# An antibody Fv against ribosomal protein uL18

The starting design was an antibody Fv modelled across a largely helical face of uL18, a large ribosomal subunit protein from Candidatus Saccharibacteria. All structures and effects described here were predicted by computation, and none was measured in an experiment.

Target sequence: MNSLKKKIHNSNLRKNRVRAKISGTPERPRLSARISNLHVSAQIIDDTTHQTIASVTTVGQKTAKGNLTEKATWVGNEIAKKAKANKVKQVAFDRGDKKYHGRIKALADAARAGGLEF

Starting design: VH: EVQLVQSGAEVKKPGESLKISCKGSGYLSISLSIAWVRQMPGKGLEWMGMIMVYFDTTIYSPSFQGQVTISADKSITTAYLQWSSLKASDTAMYYCARDDISEDIPFDYWGQGTLVTVSS VL: DIVMTQTPLSSPVTLGQPASISCRSSQSLLDIFGENRLSWLQQRPGQPPRLLIYRASNRASGVPDRFSGSGAGTDFTLKISRVEAEDVGVYYCMQLRSAPYTFGGGTKVEIK

This is the structural model for those sequences.
């Protein structure tokens, strides 16, 4: 491999690592989740228009009880309900670069059980 | 320790309504999901749909959408499968099964089954 | 819908000999967390189904170690290393990757 081909190849490898971030479209919007010490929230976002299609938070919700895993399950179920009401079937789940996070997985599993595809 | 107990066998005529039950007992988390599974005589298993009992969220298989109603009463941890008008082709064994999403072990407990016979 | 194809339909086995059951899905069962959402169920004659294996390879509580699951993606296998009389019944694979959840057609294991 000559010097120019090697430079191009190495540049492409670096770009691939940087492009791990998930981006949503109207056909497959982004499902993004946030977990704090006390609360869980999720949003479905069309990144092409910067529109939030649906949003759920445990902040101010008396019916969202239990530990953070149970709150994540509630949020996953609720965001799937709202997705269905907005005719969203497929989402790009934004897990960041974290492969396994128990509470994020609980949210995702509940969303999938609620009918979202990802 | 966890148990799913189903209502007893039913003998019905075409056109009658029916509601069968699946009651959970033991430690059951807020993420409890109960699925209904049909097994026609001599045939395999068919997933009909499920309900997240404490969230009242129901998902139906397209084959059963509009044919049955799945519901729950979370105060007694009970799921239901209901027909408004039974057909002879509804003759089958009906099982309920648990999926506890928070424990990540799906279908780990099954009810004993409810035999529904629909004949003239 | 994800179609589950199970072979063989019938598996007569000499007592003490191994049995192997294959399950193929029409789509990958690998989720975004790297788990294969495939379960194996056993249904003994006259009994409800019983969970044997979850997430392709994990034995459920109380399941003997002669049962093992393997595979990934679209191809999965259940093995019984030494078949016992109590293993007679119908075995089903089931995908939980995408609703509607679907079963294979079943494999009848019997002693010849």
């Amino acid at each position: 491999m000559n010097s120019l081909k090697k430079k191009i190849h190495n540049s492409n490898l670096r770009k691939n690592r940087v492009r791990a971030k998930i981006s949503g479209t109207p056909e497959r919007p982004r499902l993004s989740a946030r977990i704090s010490n006390l609360h869980v929230s999720a949003q479905i976002i069309d990144d092409t228009t910067h529109q939030t299609i649906a949003s759920v938070t445990t902040v101010g919700q008396k019916t969202a009880k239990g530990n953070l895993t149970e709150k994540a399950t509630w949020v996953g179920n609720e965001i799937a309900k709202k997705a269905k009401a907005n005719k969203v079937k497929q989402v790009a789940f934004d897990r960041g670069d974290k492969k396994y996070h128990g509470r994020i997985k609980a949210l995702a599993d509940a969303a999938r059980a609620g009918g979202l595809e990802f | 320790e966890v148990q799913l107990v189903q209502s007893g066998a039913e003998v019905k005529k075409p056109g009658e309504s029916l509601k069968i039950s699946c009651k959970g007992s033991g430690y059951l988390s807020i993420s409890l999901s109960i699925a209904w599974v049909r097994q026609m005589p001599g045939k395999g298993l068919e997933w009909m749909g499920m309900i997240m009992v404490y969230f009242d969220t129901t998902i139906y298989s397209p084959s059963f959408q509009g044919q049955v109603t799945i519901s729950a009463d979370k105060s007694i941890t009970t799921a239901y499968l209901q027909w408004s008008s039974l057909k002879a082709s509804d003759t089958a064994m009906y099982y309920c099964a648990r999926d506890d999403i928070s424990e990540d072990i799906p279908f780990d407990y099954w009810g004993q089954g409810t035999l529904v016979t629909v004949s003239s | 819908d994800i179609v589950m194809t199970q072979t063989p339909l019938s598996s007569p086995v000499t007592l003490g000999q191994p049995a192997s059951i294959s399950c193929r899905s029409s789509q990958s069962l690998l989720d975004i967390f790297g788990e294969n959402r495939l379960s194996w169920l056993q249904q003994r004659p006259g009994q409800p189904p019983r969970l044997l294996i979850y997430r392709a390879s994990n034995r459920a509580s109380g399941v003997p170690d002669r049962f093992s699951g393997s595979g990934a993606g679209t191809d999965f296998t259940l093995k019984i290393s030494r078949v016992e009389a109590e293993d007679v019944g119908v075995y089903y694979c089931m995908q939980l990757r995408s609703a509607p959840y679907t079963f294979g057609g079943g494999t009848k294991v019997e002693i010849k």

Binder residues are marked HC (heavy chain) or LC (light chain), and unmarked residues belong to the target. Numbering runs sequentially along each chain.

HC Ile30, HC Met52 and HC Phe55 lay along the target helix carrying Glu70, Trp74 and Asn77. On a second helix, HC Asp104 formed a salt bridge with Lys105, HC Ile101 rested against Asp109, and HC Met50 and HC Ile59 covered the far end at Ala113 and Gly114. From CDR-L1, LC Ile32 reached Phe93 and Phe118, while LC Phe33 sat against Tyr100, Ile104, Lys105 and Ala108.

## CDR-H3 and the helix from Lys105 to Ala113

The first mutant, HC E103K, was predicted to strengthen binding and was carried forward. Neither side chain at this CDR-H3 position held a lasting contact with the target. Elsewhere, LC Phe33 picked up His101 and HC Ile101 left Asp109. Replacing an acid with a base may have altered the loop's electrostatics or shape, but the contacts offered no clear explanation.

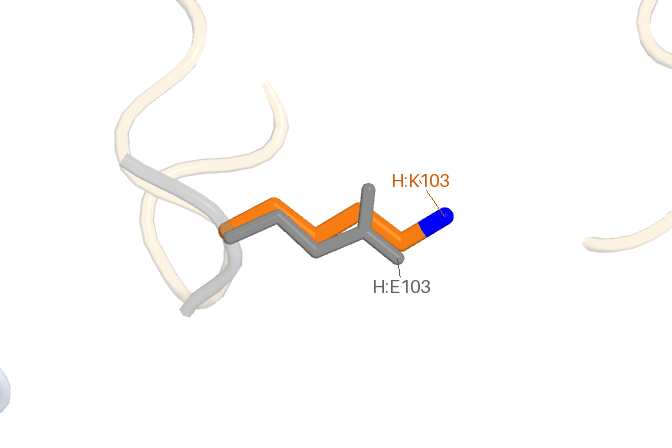
HC E103K is shown with the old side chain in gray and the new in orange; target residues, otherwise blue, are too distant to appear. In every panel, a dashed line is a polar contact in that particular model; only those that persist from model to model count as bonds in the text.

HC I59N + LC R97H was also predicted to strengthen binding, and became the best design so far. In CDR-H2, HC Ile59 had leaned on Ala113 and Gly114, whereas the asparagine hydrogen-bonded to the Ala113 backbone. Carbonyls at the end of a helix often lack partners, so an amide suits such a site. In CDR-L3, LC Arg97 had bonded to the Phe118 backbone while lying near the positive Arg112. The histidine gave up both and made a backbone hydrogen bond with Arg112. HC Ile101 also returned to Asp109. Either mutation could have supplied the gain.

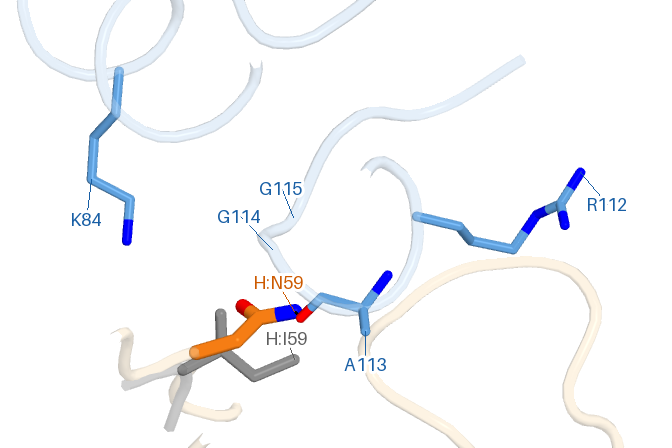
HC I59N is shown with target Arg112, Ala113, Gly114 and Gly115.

With HC D104E + LC A99G, predicted binding weakened, and the pair was dropped. HC Asp104 had bridged to Lys105, but the longer glutamate found no stable partner. LC position 99 only grazed Glu117 as either alanine or glycine. Losing the bridge was a plausible cost, even though LC Glu35 now paired with Lys105, but added flexibility from the glycine could also have contributed.

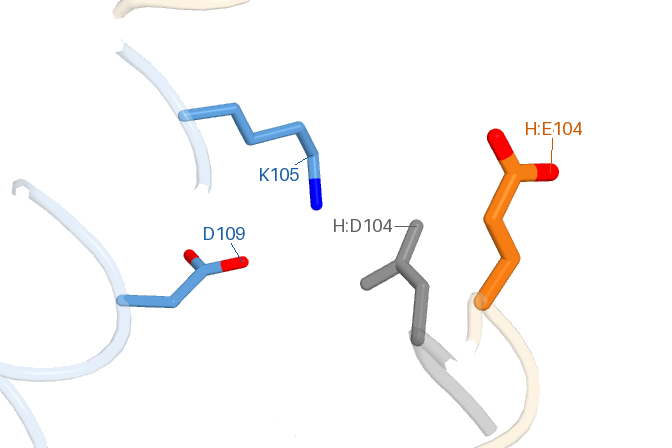
HC D104E is shown with target Lys105 and Asp109.

## The aromatic patches at Trp74 and Phe93

HC F55N was predicted to weaken binding and was set aside. The CDR-H2 phenylalanine had lain against Trp74 and Asn77, with a backbone hydrogen bond to Lys81. Asparagine bonded to Glu78 instead, and HC Thr57 lost its hydrogen bond to Asn77. A small polar group was probably a poor substitute for a ring covering tryptophan.

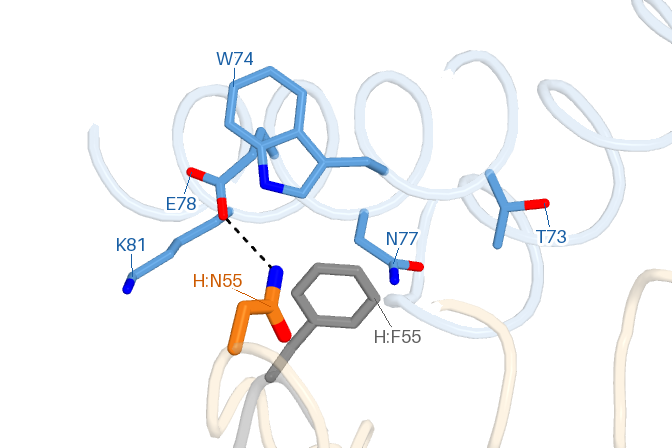
HC F55N is shown with target Trp74, Asn77, Glu78 and Lys81.

The CDR-L1 mutant LC I32W + LC R37W was predicted to weaken binding severely and was not kept. LC Ile32 had fitted against Phe93, Arg95 and Phe118, while LC Arg37 had sat near the like charges of Lys105 and Arg112. The mutant could not be placed reliably on the target, so there were no new contacts to interpret. Two bulky indoles may have overcrowded the loop.

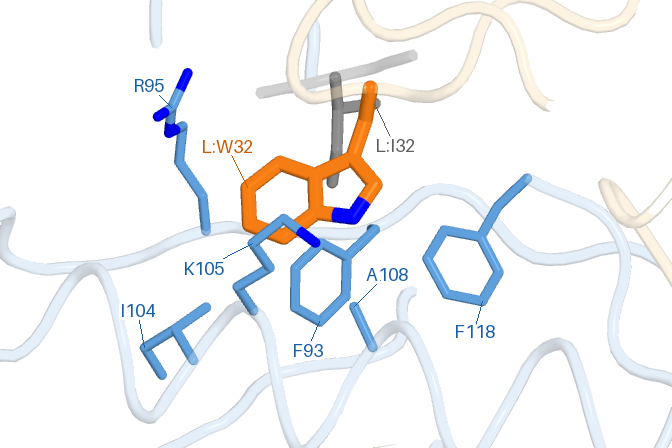
LC I32W is shown with target Phe93, Arg95, Ile104 and Phe118.

## CDR-H2, CDR-L3 and the target's C-terminal end

HC D56G + LC H97R strengthened predicted binding, and both mutations were retained. The restored LC Arg97 recovered its hydrogen bond to the Phe118 backbone, along with its proximity to Arg112. HC position 56 had no persistent target contact before or after, though glycine might have eased the turn beside HC Phe55. Since opposite changes at LC position 97 had each appeared in a favorable pair, the preference between histidine and arginine remained unresolved.

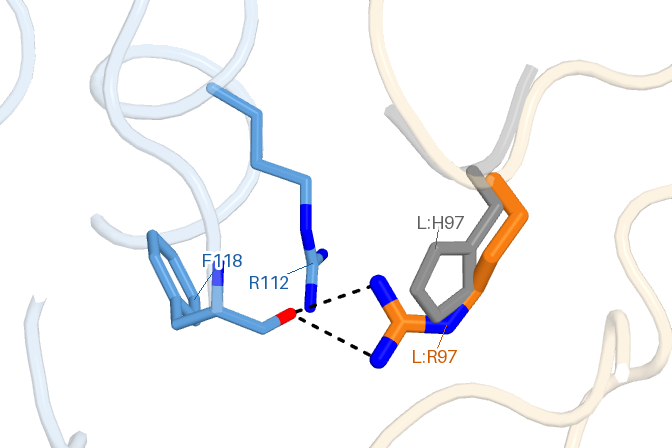
LC H97R is shown with target Arg112 and Phe118.

For HC N59R + HC K103G, the prediction was much weaker binding, so the best design so far stood. HC Arg59 abandoned the asparagine's bond to Ala113, reaching the Arg112 backbone and Gly115 instead. HC Gly103 just brushed Asp109, where the lysine had made no lasting contact. New contacts appeared too, including a salt bridge from LC Arg37 to Asp109, yet did not rescue the mutant. A long cation may have suited the helix end poorly, or glycine may have loosened CDR-H3.

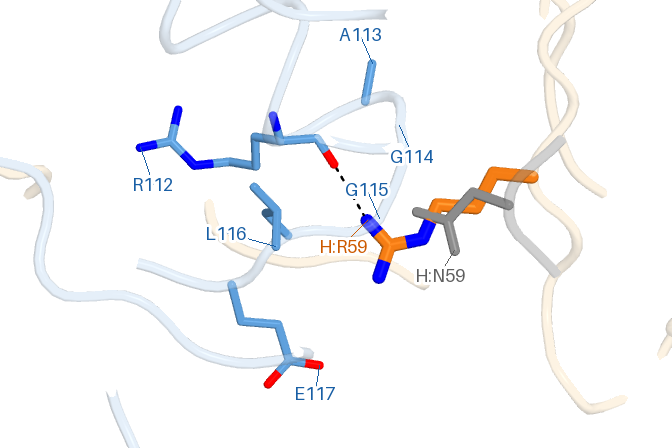
HC N59R is shown with the target stretch from Arg112 to Glu117.

## Side-chain fit at Trp74, Phe118 and Arg112

HC F55Y was predicted to weaken binding, and phenylalanine stayed. Tyrosine kept the contact with Trp74 and added a hydrogen bond to the Thr63 backbone, but no longer lay against Asn77. Asparagine had lost that same contact, which suggested that a plain ring spanning Trp74 and Asn77 was worth more than either new hydrogen bond.

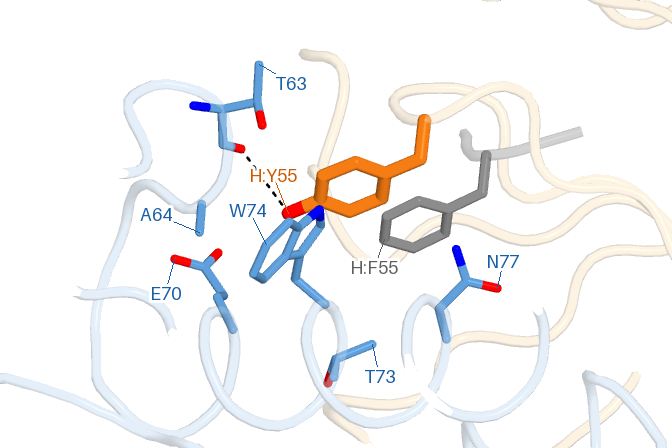
HC F55Y is shown with target Thr63, Thr73, Trp74 and Asn77.

Predicted binding also weakened with LC I32F, which was discarded. Isoleucine had touched both Phe93, on a strand, and the terminal Phe118, whereas phenylalanine reached only Phe93. Both side chains are hydrophobic, so the difference probably lay in shape, with the compact branched one fitting the two target rings better.

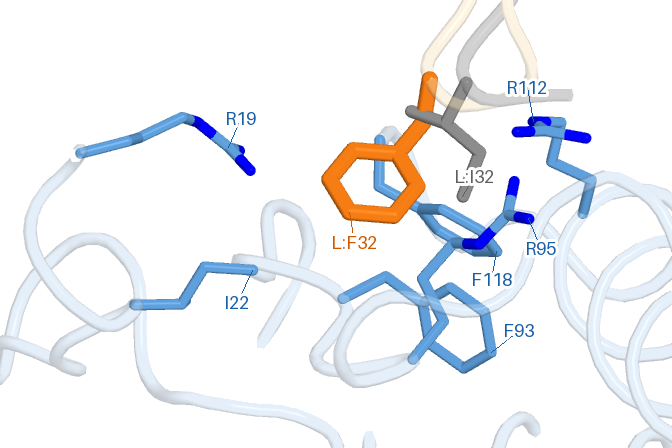
LC I32F is shown with target Phe93, Arg95, Arg112 and Phe118.

LC A99R, in CDR-L3, was predicted to weaken binding and was left behind. Alanine had scarcely reached Glu117, while arginine bonded to the Arg112 backbone and lay against Ala113. Meanwhile, LC Phe33 lost Ile104. That lost packing, or the cost of bringing another positive charge toward Arg112, may have outweighed the additions.

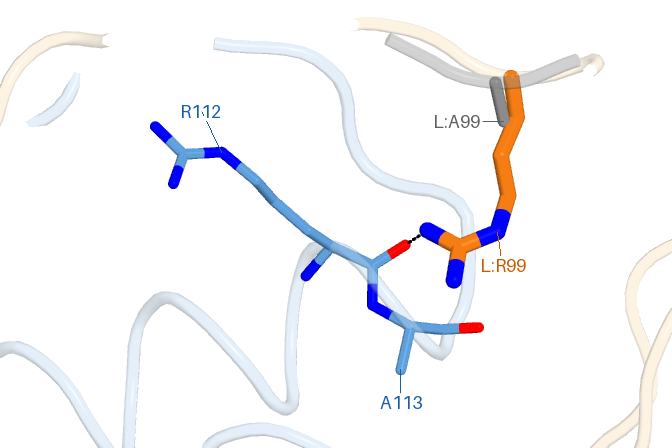
LC A99R is shown with target Arg112 and Ala113.

HC F55N + LC R97Q was predicted to weaken binding greatly and was not adopted. It removed the ring on Trp74 and Asn77 together with the arginine that bonded to Phe118, and no trustworthy arrangement of the complex emerged. HC F55N had already been unfavorable alone, but in an earlier background, so the glutamine's share was uncertain.

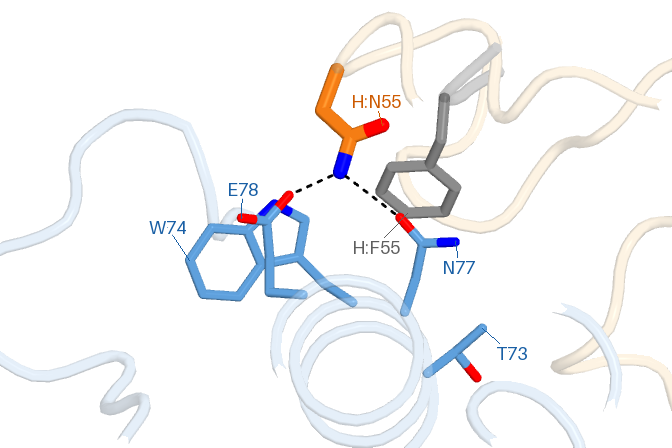
HC F55N is shown with target Thr73, Trp74, Asn77 and Glu78.

## The alanine-rich helix face and its surroundings

HC S33I was predicted to strengthen binding and became the best design so far. The CDR-H1 serine had made no stable contact, and isoleucine only skimmed Ala113. The larger changes were around it: HC Met52 gained Ala110, HC Ile101 gained Ala106, and LC Arg37 formed a salt bridge with Asp109. The isoleucine may have buttressed neighboring loops against the helix, whose small alanines allow hydrophobic side chains to approach closely.

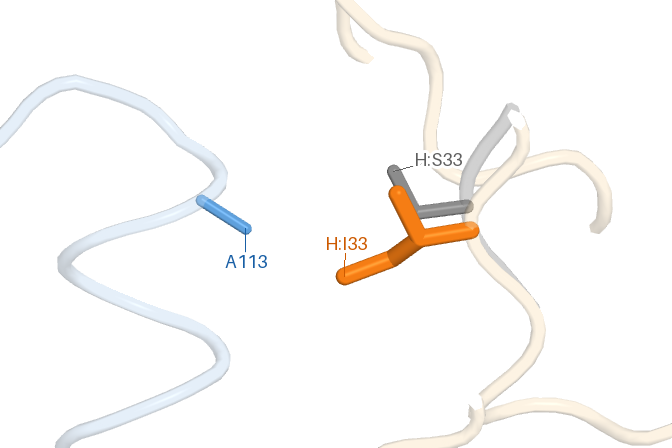
HC S33I is shown with target Ala113.

HC T58P + LC G34D left predicted binding essentially unchanged and was not carried forward. Neither position, in CDR-H2 and CDR-L1 respectively, engaged the target before or after. HC Ile33 settled more fully onto Ala113, without evident net benefit.

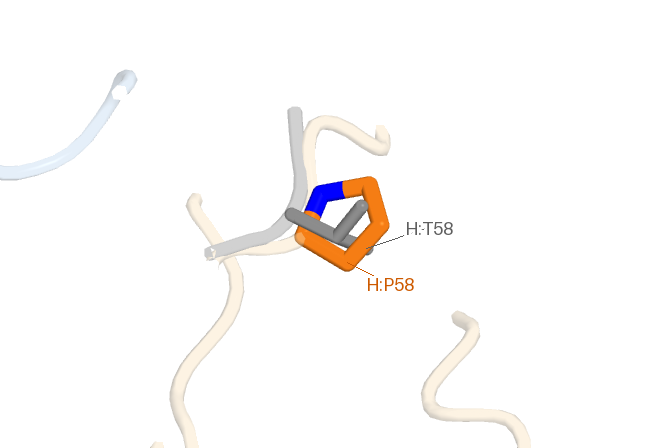
HC T58P is shown, with no target residue near enough to be drawn.

HC I101K + LC F33L was predicted to weaken binding, and neither mutation was kept. HC Ile101 had covered Ala106, Asp109 and Ala110, but lysine touched only Asp109, without forming a salt bridge. LC Phe33 had nestled among Arg95, His101, Ile104, Lys105 and Ala108, whereas leucine met only Tyr100. The bridge from LC Arg37 to Asp109 also disappeared. Both mutations stripped packing from the same helix, so either could have been responsible.

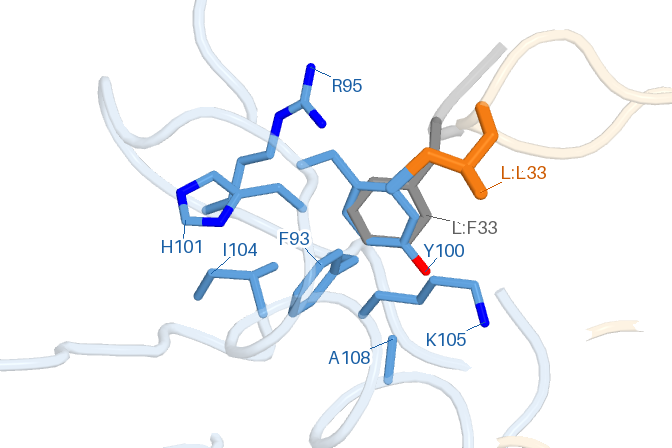
LC F33L is shown with target Arg95, Tyr100, His101, Ile104, Lys105 and Ala108.

## The whole interface

The best design overall carried HC S33I + HC D56G + HC I59N + HC E103K, with the light chain as it began. It was predicted to bind far more strongly than the starting design, with moderate confidence in the modelled interface.

Final design: VH: EVQLVQSGAEVKKPGESLKISCKGSGYLSISLIIAWVRQMPGKGLEWMGMIMVYFGTTNYSPSFQGQVTISADKSITTAYLQWSSLKASDTAMYYCARDDISKDIPFDYWGQGTLVTVSS VL: DIVMTQTPLSSPVTLGQPASISCRSSQSLLDIFGENRLSWLQQRPGQPPRLLIYRASNRASGVPDRFSGSGAGTDFTLKISRVEAEDVGVYYCMQLRSAPYTFGGGTKVEIK

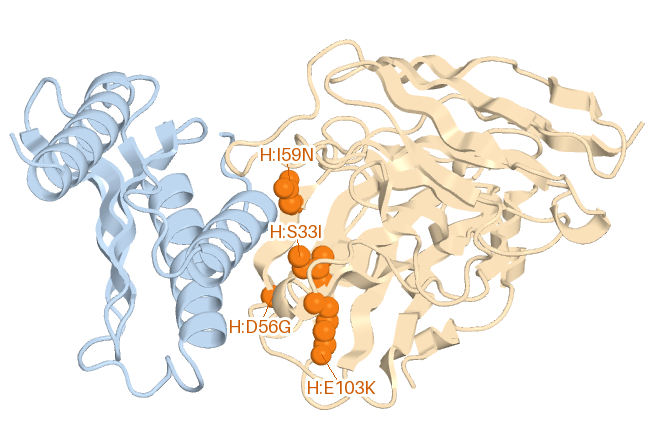
The final complex is shown with the target in pale blue, the binder in pale orange and side chains that differ from the start as orange spheres.

The predictions favored closely fitted hydrophobic anchors: phenylalanine at HC 55 on Trp74 and Asn77, and isoleucine at LC 32 on Phe93 and Phe118. Isoleucine at HC 33 helped, apparently by supporting its neighbors. Evidence from paired mutations, which was less direct, favored HC Ile101 and LC Phe33 along the alanine-rich helix, a short acid at HC 104 for Lys105, and a small amide at HC 59 for the Ala113 backbone. HC Lys103, and possibly HC Gly56, contributed without steady contact.

The predictions disfavored polar replacements for HC Phe55, aromatic bulk at LC 32, and probably extra arginines near Arg112. On this surface, a new hydrogen bond did not reliably make up for lost packing.